# Nanobody mutations against antibiotic biosynthesis monooxygenase

Target, antibiotic biosynthesis monooxygenase: MIKVLIERVIAEGLEVPYEAAARNILQRAIQSPGYLFGESFIDMQRPNYRFVIVTWQNYHSWERWEQSPERRECLDAFAPLLLEEEKITLLEPL

Starting nanobody, numbered sequentially along the chain: QVQLQESGGGLVQPGGSLRLSCAASGTDIALIGMGWYRQAPGKERELVASIDVSGDLLYAESVEGRFTISRDNVKNTLYLQMNSLKPEDTAMYYCRDLETFSWGQGTQVTVSS

Folding the sequences together gives this model.
């Protein structure tokens, strides 16, 4: 089991289209083998800073999704909504 | 290395028009998404308009119907036609490569009442 922390910085005024795009990529990820769970978070002091923590069965399940044409298509829809490239941190349990 | 150079900003009266240009080098804008953003003093950068690889367009609600994004793939140049300018459009305007997230240096647009 691994957790993937995804950090995104949203351009001003694009929260609604971001949330729609975020739901779409989540719906596509749920159908991928090895997806377990996902939660979305917002920075309480900086509402344009968004966080997603997803849990995958193993690194290979995440890697297959991460490199998929489906994920790339979703990320192309995100690109204009973000001020910078999303940051991905891979985490494993202690 | 991607380089983006904006030009065409200036001072204009409300209701006026400007055309911004972004000359790109180190990338082929026909093969990537491109965008225009703006930043007013004391505010964060916001999306103005974008065009993706397939030519699909996205506009901020505040500029829709007034601004038009386009590109000339031969000149490797991105454009923003701005019509019916308002004082609220006053900002530094930035061109952006959506593949590498590279920014230009910006061009100032000032709409004075």
């Amino acid at each position: 089991m691994i957790k993937v922390l995804i950090e995104r910085v949203i351009a001003e005024g694009l929260e609604v289209p971001y949330e729609a795009a975020a739901r779409n990529i989540l719906q596509r990820a749920i159908q991928s083998p090895g997806y377990l769970f996902g939660e979305s978070f917002i920075d309480m002091q900086r509402p344009n800073y968004r966080f997603v923590i997803v849990t995958w069965q193993n690194y290979h399940s995440w890697e297959r999704w991460e490199q998929s044409p489906e994920r790339r298509e979703c990320l192309d829809a995100f690109a204009p909504l973000l001020l910078e490239e999303e940051k991905i941190t891979l985490l494993e349990p202690l | 290395q991607v380089q983006l150079q904006e030009s065409g900003g200036g001072l204009v009266q409300p209701g006026g028009s400007l055309r911004l240009s972004c000359a790109a080098s180190g990338t082929d804008i026909a093969l990537i998404g491109m965008g225009w953003y703006r930043q007013a003093p004391g505010k964060e950068r916001e999306l103005v308009a974008s065009i993706d690889v397939s030519g699909d367009l996205l506009y901020a609600e505040s500029v829709e119907g007034r601004f038009t994004i386009s590109r000339d793939n031969v000149k490797n140049t991105l454009y923003l036609q701005m019509n019916s300018l308002k004082p609220e459009d006053t900002a530094m305007y930035y061109c952006r490569d959506l593949e590498t997230f590279s920014w230009g240096q910006g061009t100032q647009v000032t709409v004075s009442s």

All structures and outcomes come from computational prediction, and none has been confirmed by experiment.

## 1. Ser50Ile

The starting nanobody is the current lead. It has no reliable pose on the target, so its CDR2 residue Ser50 has no assignable contacts. With Ser50Ile, the design scores below the lead. The larger, branched side chain leaves the pose uncertain, and no contact explains the drop.

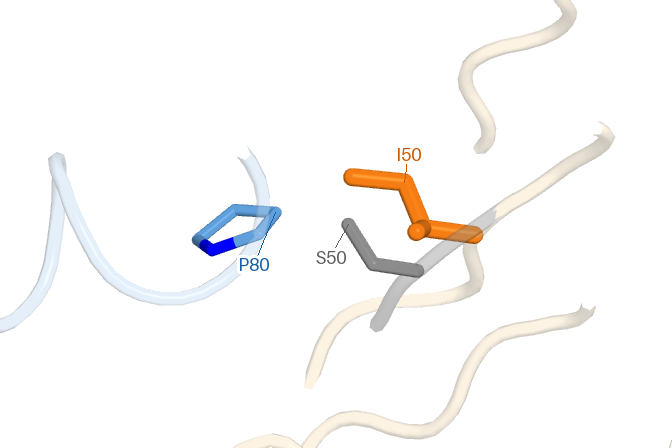
Ser50Ile near target Pro80, with the old side chain in gray, the new one in orange and target residues in blue. These views use one predicted model apiece and draw its polar contacts as dashes; a bond that most other predictions lack is treated as absent in the text.

## 2. Arg96Trp

Arg96Trp replaces a flexible, positive CDR3 side chain, as yet without defined contacts, with a bulky aromatic one. This design scores below the current lead. Its placement is also uncertain, so the loss cannot be traced to a particular interaction.

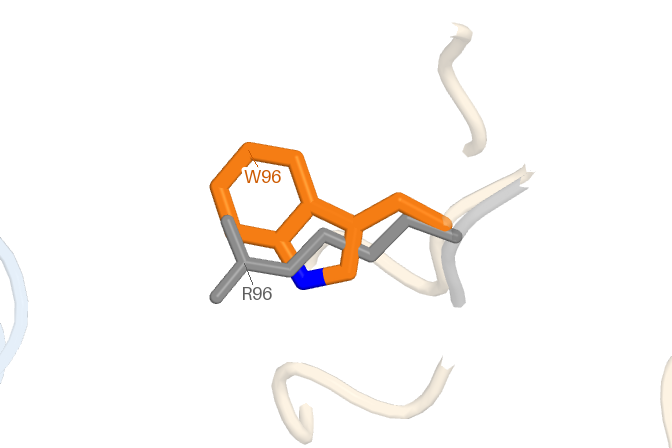
Arg96Trp, with the old binder laid onto the new pose and no target residue close enough to draw.

## 3. Ser50Met and Phe101Arg

Ser50Met lengthens a CDR2 side chain, and Phe101Arg exchanges a CDR3 ring for a positive charge. Neither original residue has a known partner. The pair scores below the current lead. No dependable pose emerges, and the two effects cannot be separated.

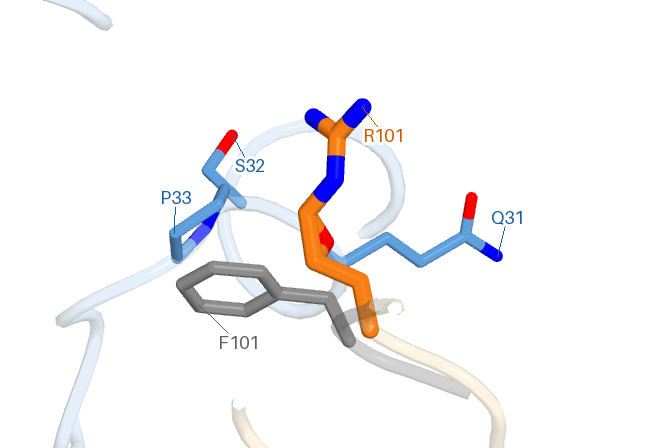
Phe101Arg, with the old binder laid onto the new pose and target Gln31, Ser32 and Pro33 drawn.

## 4. Asp56Glu

Asp56Glu adds one methylene to an acidic CDR2 residue with no established contacts. The design scores about level with the current lead, which is retained. The pose remains unresolved, and keeping the same charge may be why little changes.

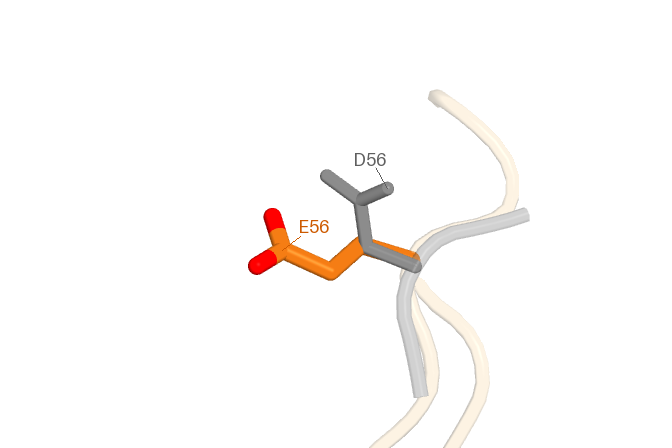
Asp56Glu, with no target residue close enough to draw.

## 5. Arg96Tyr

Arg96Tyr puts a neutral phenol in place of the CDR3 arginine, whose partners are still undefined. The result falls below the current lead, again without a trustworthy pose. Both aromatic replacements lose ground, suggesting that arginine's charge or flexibility matters.

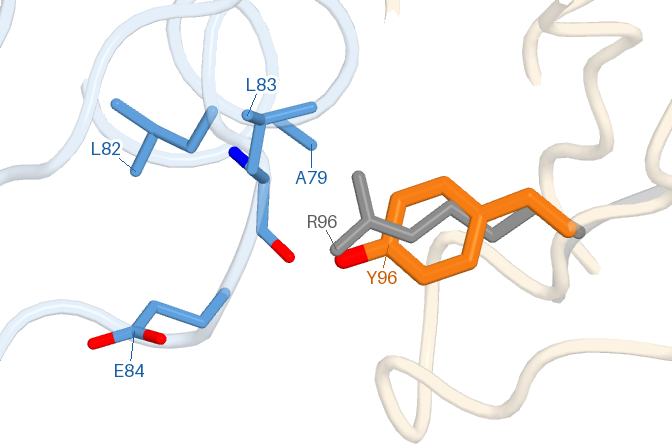
Arg96Tyr beside target Ala79, Leu82, Leu83 and Glu84.

## 6. Leu98Tyr

Leu98Tyr introduces a ring and a hydroxyl at a CDR3 position with no assignable contacts. The design is roughly even with the current lead and is not carried forward. The extra bulk does not settle the nanobody on the target.

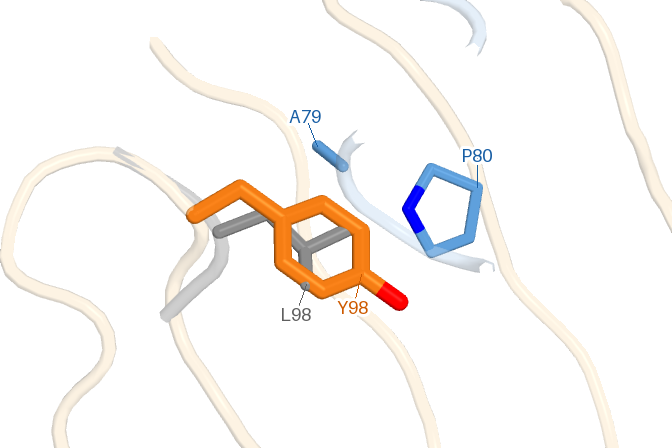
Leu98Tyr beside target Ala79 and Pro80.

## 7. Asp52Asn and Glu99Arg

Asp52Asn neutralizes a CDR2 acid, while Glu99Arg reverses a charge in CDR3. Neither acid has defined contacts. Together the mutations score above the current lead, and both are carried forward.

A credible pose now appears, although neither new residue touches the target consistently. Binder Ser50 and Leu58 lie at target Pro80, binder Leu98 rests on target Ala79 and Pro80, and binder Arg96 meets target Leu83. Because the nearby target surface includes Asp76, Glu84 and Glu85, a less negative nanobody may face less repulsion. Neither mutation can be credited alone.

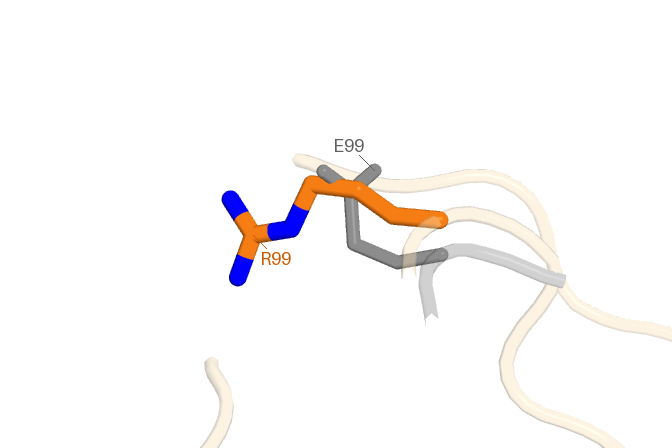
Glu99Arg, with no target residue close enough to draw.

## 8. Ser50Asn

Binder Ser50 grazes target Pro80 in the current lead. Ser50Asn, which enlarges the side chain but keeps it polar, scores below that lead. The pose becomes uncertain again. Since isoleucine also fared poorly here, limited room is a likelier explanation than polarity.

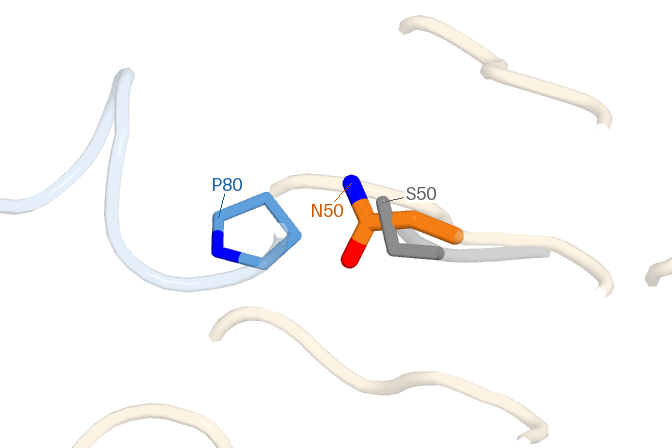
Ser50Asn beside target Pro80.

## 9. Leu58Gln

Leu58Gln places an amide where a CDR2 leucine rests against target Pro80. The design comes in below the current lead and has no reliable pose. A polar group is probably a poorer partner for proline's hydrocarbon ring.

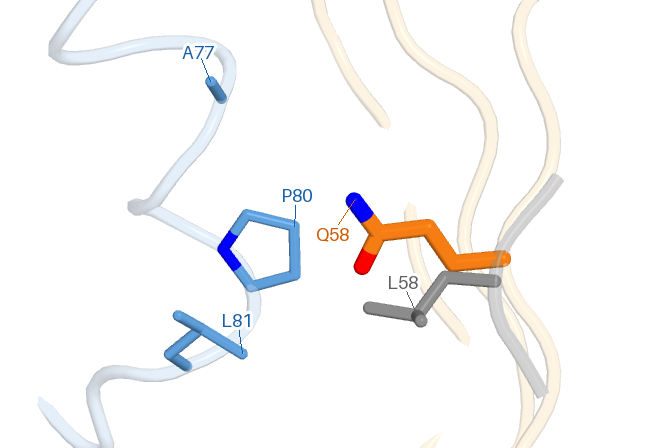
Leu58Gln near target Ala77, Pro80 and Leu81.

## 10. Leu58Val

Leu58Val shortens the same side chain at target Pro80 while keeping it nonpolar. It scores below the current lead, and the placement loses its definition. Taken with the glutamine result, this suggests that leucine's reach and shape matter along with its hydrophobicity.

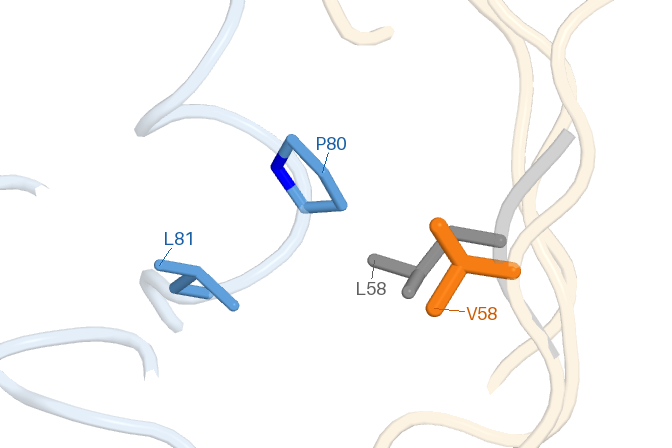
Leu58Val near target Pro80 and Leu81.

## 11. Ile29Leu and Leu98Asp

Ile29Leu alters a CDR1 residue with no persistent target contact. Leu98Asp puts a small acid where leucine lies against target Ala79 and Pro80. The combination scores above the current lead and replaces it.

Leu29 makes no lasting contact either, and Asp98 retains only the one with Ala79. Binder Arg96 gives up its packing against target Leu83 and gains a hydrogen bond to the backbone of target Ala79. That bond may account for the gain, but neither mutation is tested alone.

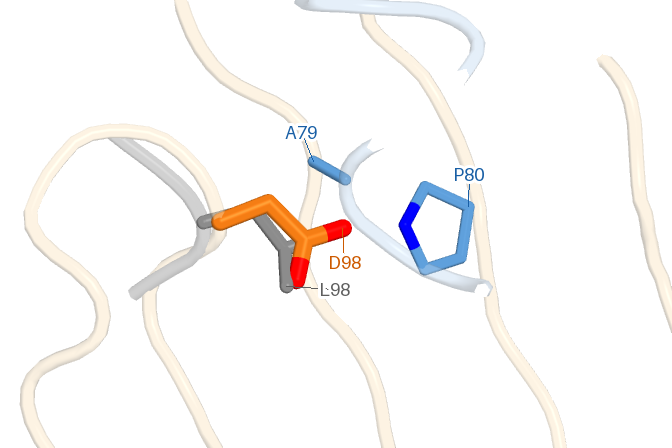
Leu98Asp beside target Ala79 and Pro80.

## 12. Leu58Phe and Phe101Gly

Leu58Phe enlarges a residue that now only brushes target Pro80 and Leu81. Phe101Gly removes a ring that lies across target Ala79, Leu82, Glu84 and Glu85. This design scores far below the current lead and lacks a dependable pose. Losing the ring's broad contact is a plausible cause, though crowding at position 58 could contribute.

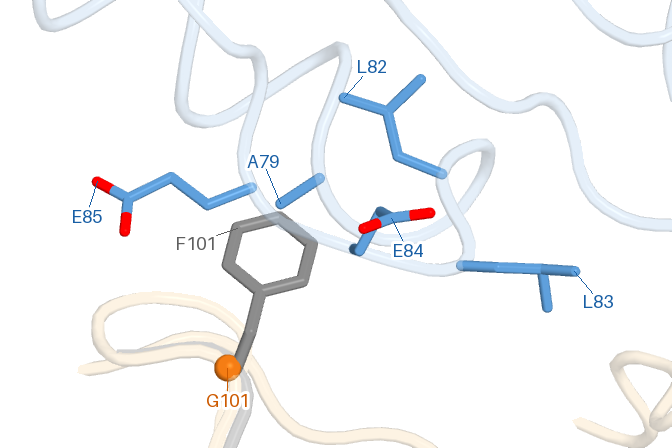
Phe101Gly, with the variant laid onto the earlier design's pose and target Ala79, Leu82, Leu83, Glu84 and Glu85 drawn.

## 13. Ser50Leu and Arg96Tyr

Ser50Leu adds bulk where serine sits against target Pro80. Arg96Tyr removes the guanidinium group that hydrogen-bonds to the backbone of target Ala79 and Leu82. The pair lands far below the current lead.

The nanobody adopts a different pose, with Leu50 against target Phe37 and Tyr96 against target Leu36. Crowding and lost hydrogen bonds could each disfavor the earlier placement, and the new nonpolar contacts apparently do not compensate.

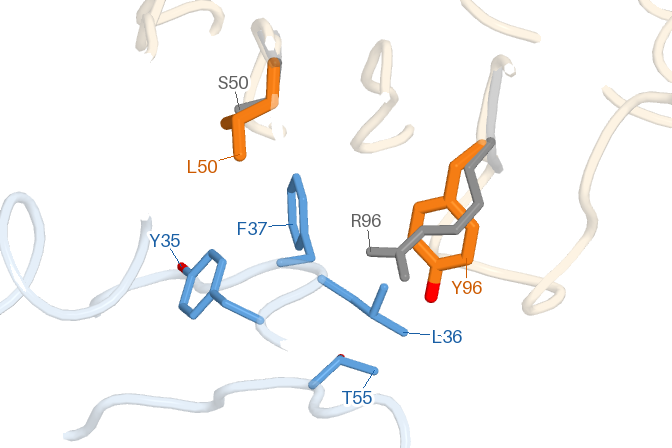
Arg96Tyr and Ser50Leu, with the old binder laid onto the new pose and target Tyr35, Leu36, Phe37 and Thr55 drawn.

## 14. Phe101His

Phe101His substitutes a smaller, more polar ring for the one covering target Ala79, Leu82, Glu84 and Glu85. On its own, it scores far below the current lead, and the pose is no longer reliable. Despite the glutamates, this patch seems to need a large nonpolar face, which can also pack against their hydrocarbon portions.

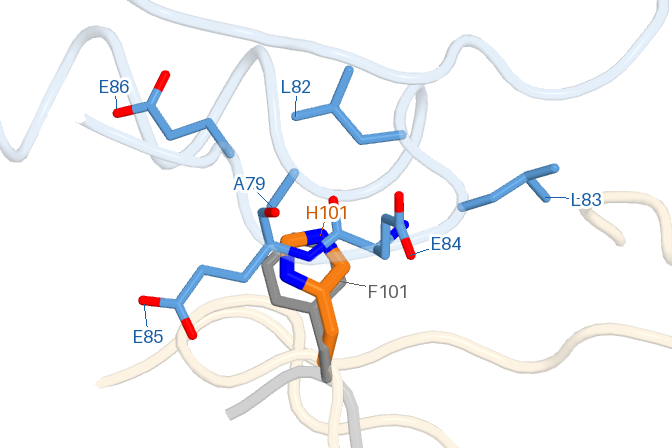
Phe101His beside target Ala79, Leu82, Leu83, Glu84, Glu85 and Glu86.

## 15. Arg96Phe and Asp98Tyr

Arg96Phe and Asp98Tyr place two rings in CDR3, where arginine bonds to the backbone of target Ala79 and Leu82 and aspartate touches Ala79. The design falls far below the current lead, with no settled pose. Phenylalanine's side chain cannot donate those hydrogen bonds. Tyr98 made little difference earlier, but in a binder without a defined pose, so it cannot be ruled out as a cause.

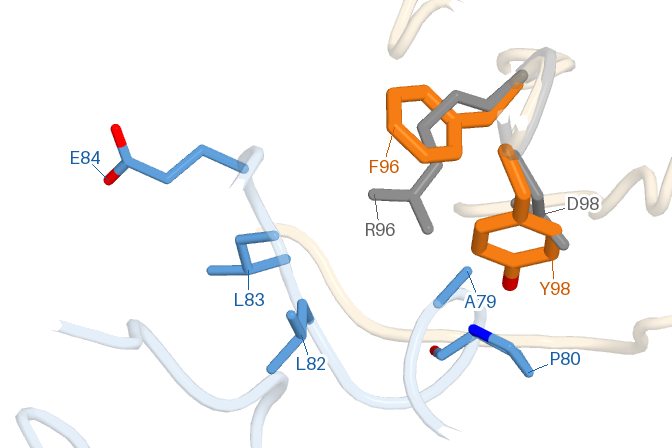
Arg96Phe and Asp98Tyr, with the variant laid onto the earlier design's pose and target Ala79, Pro80, Leu82, Leu83 and Glu84 drawn.

## 16. Arg96Lys and Asp98Ile

Arg96Lys keeps a positive charge at the residue that bonds to the backbone of target Ala79 and Leu82. Asp98Ile makes the neighboring contact with Ala79 nonpolar. Together they score far below the current lead and leave the pose uncertain. Lysine may be unable to bridge backbone carbonyls as arginine's planar guanidinium does, although isoleucine may share responsibility.

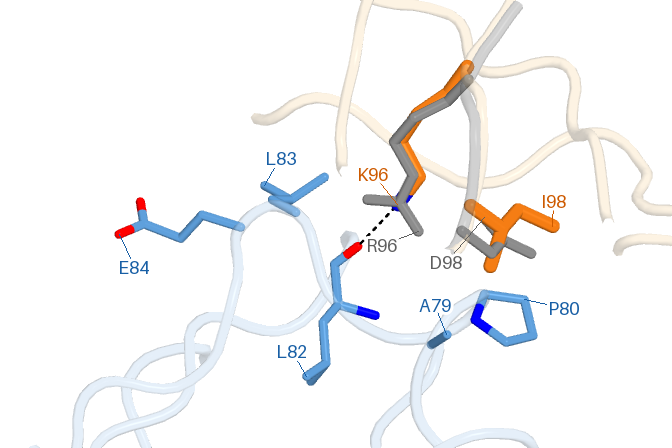
Arg96Lys and Asp98Ile near target Ala79, Pro80, Leu82, Leu83 and Glu84.

## 17. Asp98Gly

Asp98Gly deletes the side chain that rests on target Ala79. The design scores below the current lead. Glycine keeps only a marginal contact with Ala79, and its greater backbone freedom may loosen CDR3.

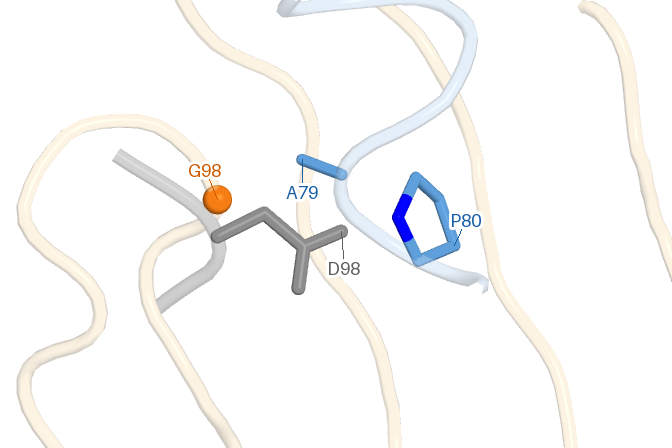
Asp98Gly beside target Ala79 and Pro80.

## 18. Asp98Asn

Asp98Asn removes the charge from the residue at target Ala79 while preserving its approximate shape. This design scores above the current lead and takes its place. Asn98 touches target Ala79 and Pro80 only lightly, so packing does not readily explain the gain. A neutral amide may suit this nonpolar spot in an acidic region better than a carboxylate, without glycine's flexibility.

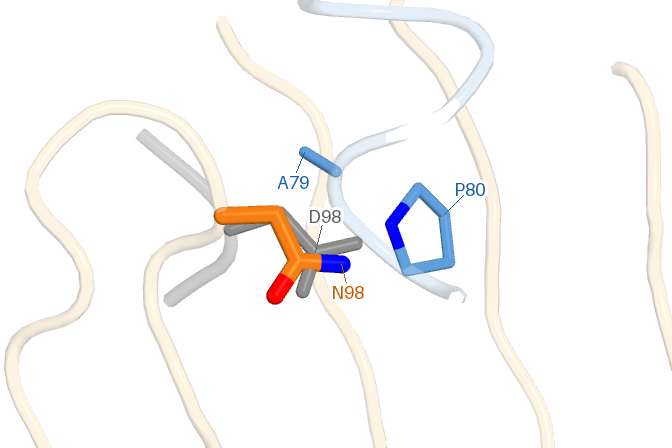
Asp98Asn beside target Ala79 and Pro80.

## 19. Thr100His

Thr100His puts an imidazole ring in CDR3 where threonine just reaches target Glu85. The design scores above the current lead, and the mutation is kept. His100 has no consistent target partner, so the contacts leave this improvement unexplained.

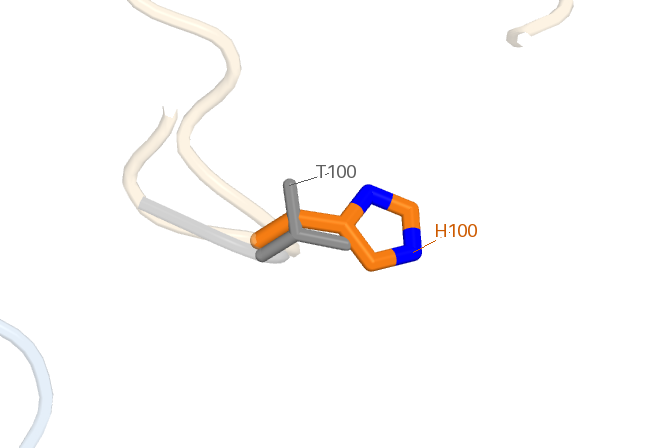
Thr100His, with no target residue close enough to draw.

## The final design and what the target favors

The best design carries Ile29Leu, Asp52Asn, Leu98Asn, Glu99Arg and Thr100His. It scores far above the starting nanobody, and its interface is predicted with confidence.

Final sequence: QVQLQESGGGLVQPGGSLRLSCAASGTDLALIGMGWYRQAPGKERELVASINVSGDLLYAESVEGRFTISRDNVKNTLYLQMNSLKPEDTAMYYCRDNRHFSWGQGTQVTVSS

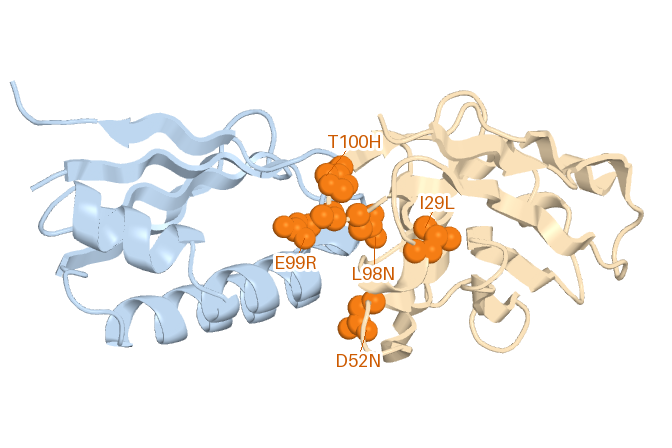
The whole final complex, with the target in pale blue, the binder in pale orange and side chains that differ from the start as orange spheres.

The modelled interface centers on target Ala79 through Glu85, where a helix gives way to a loop, and rests largely on binder residues that were there from the start. Arg96 hydrogen-bonds to the backbone of target Ala79, Leu82 and Leu83, while Phe101 covers target Ala79, Leu82, Glu84 and Glu85. Ser50 sits against target Pro80. In the binder's framework, Tyr37 bonds to the backbone of that proline and Leu47 contacts target Leu14, though neither was varied. Binder Arg99 packs against target Arg72 despite their like charges.

The predictions favor arginine at binder position 96 to engage the target backbone, phenylalanine at 101 for broad nonpolar packing, and a small serine at 50. They also favor leucine at 58, although it is not among the final design's main contacts, and a compact, neutral asparagine at 98. Less negative charge across CDR2 and CDR3 appears helpful, and histidine at 100 is preferred to threonine for reasons that remain unclear. The changes they disfavor are replacing Arg96, enlarging Ser50, shortening Leu58 or making it polar, reducing position 98 to glycine, and putting a smaller or more polar side chain at 101.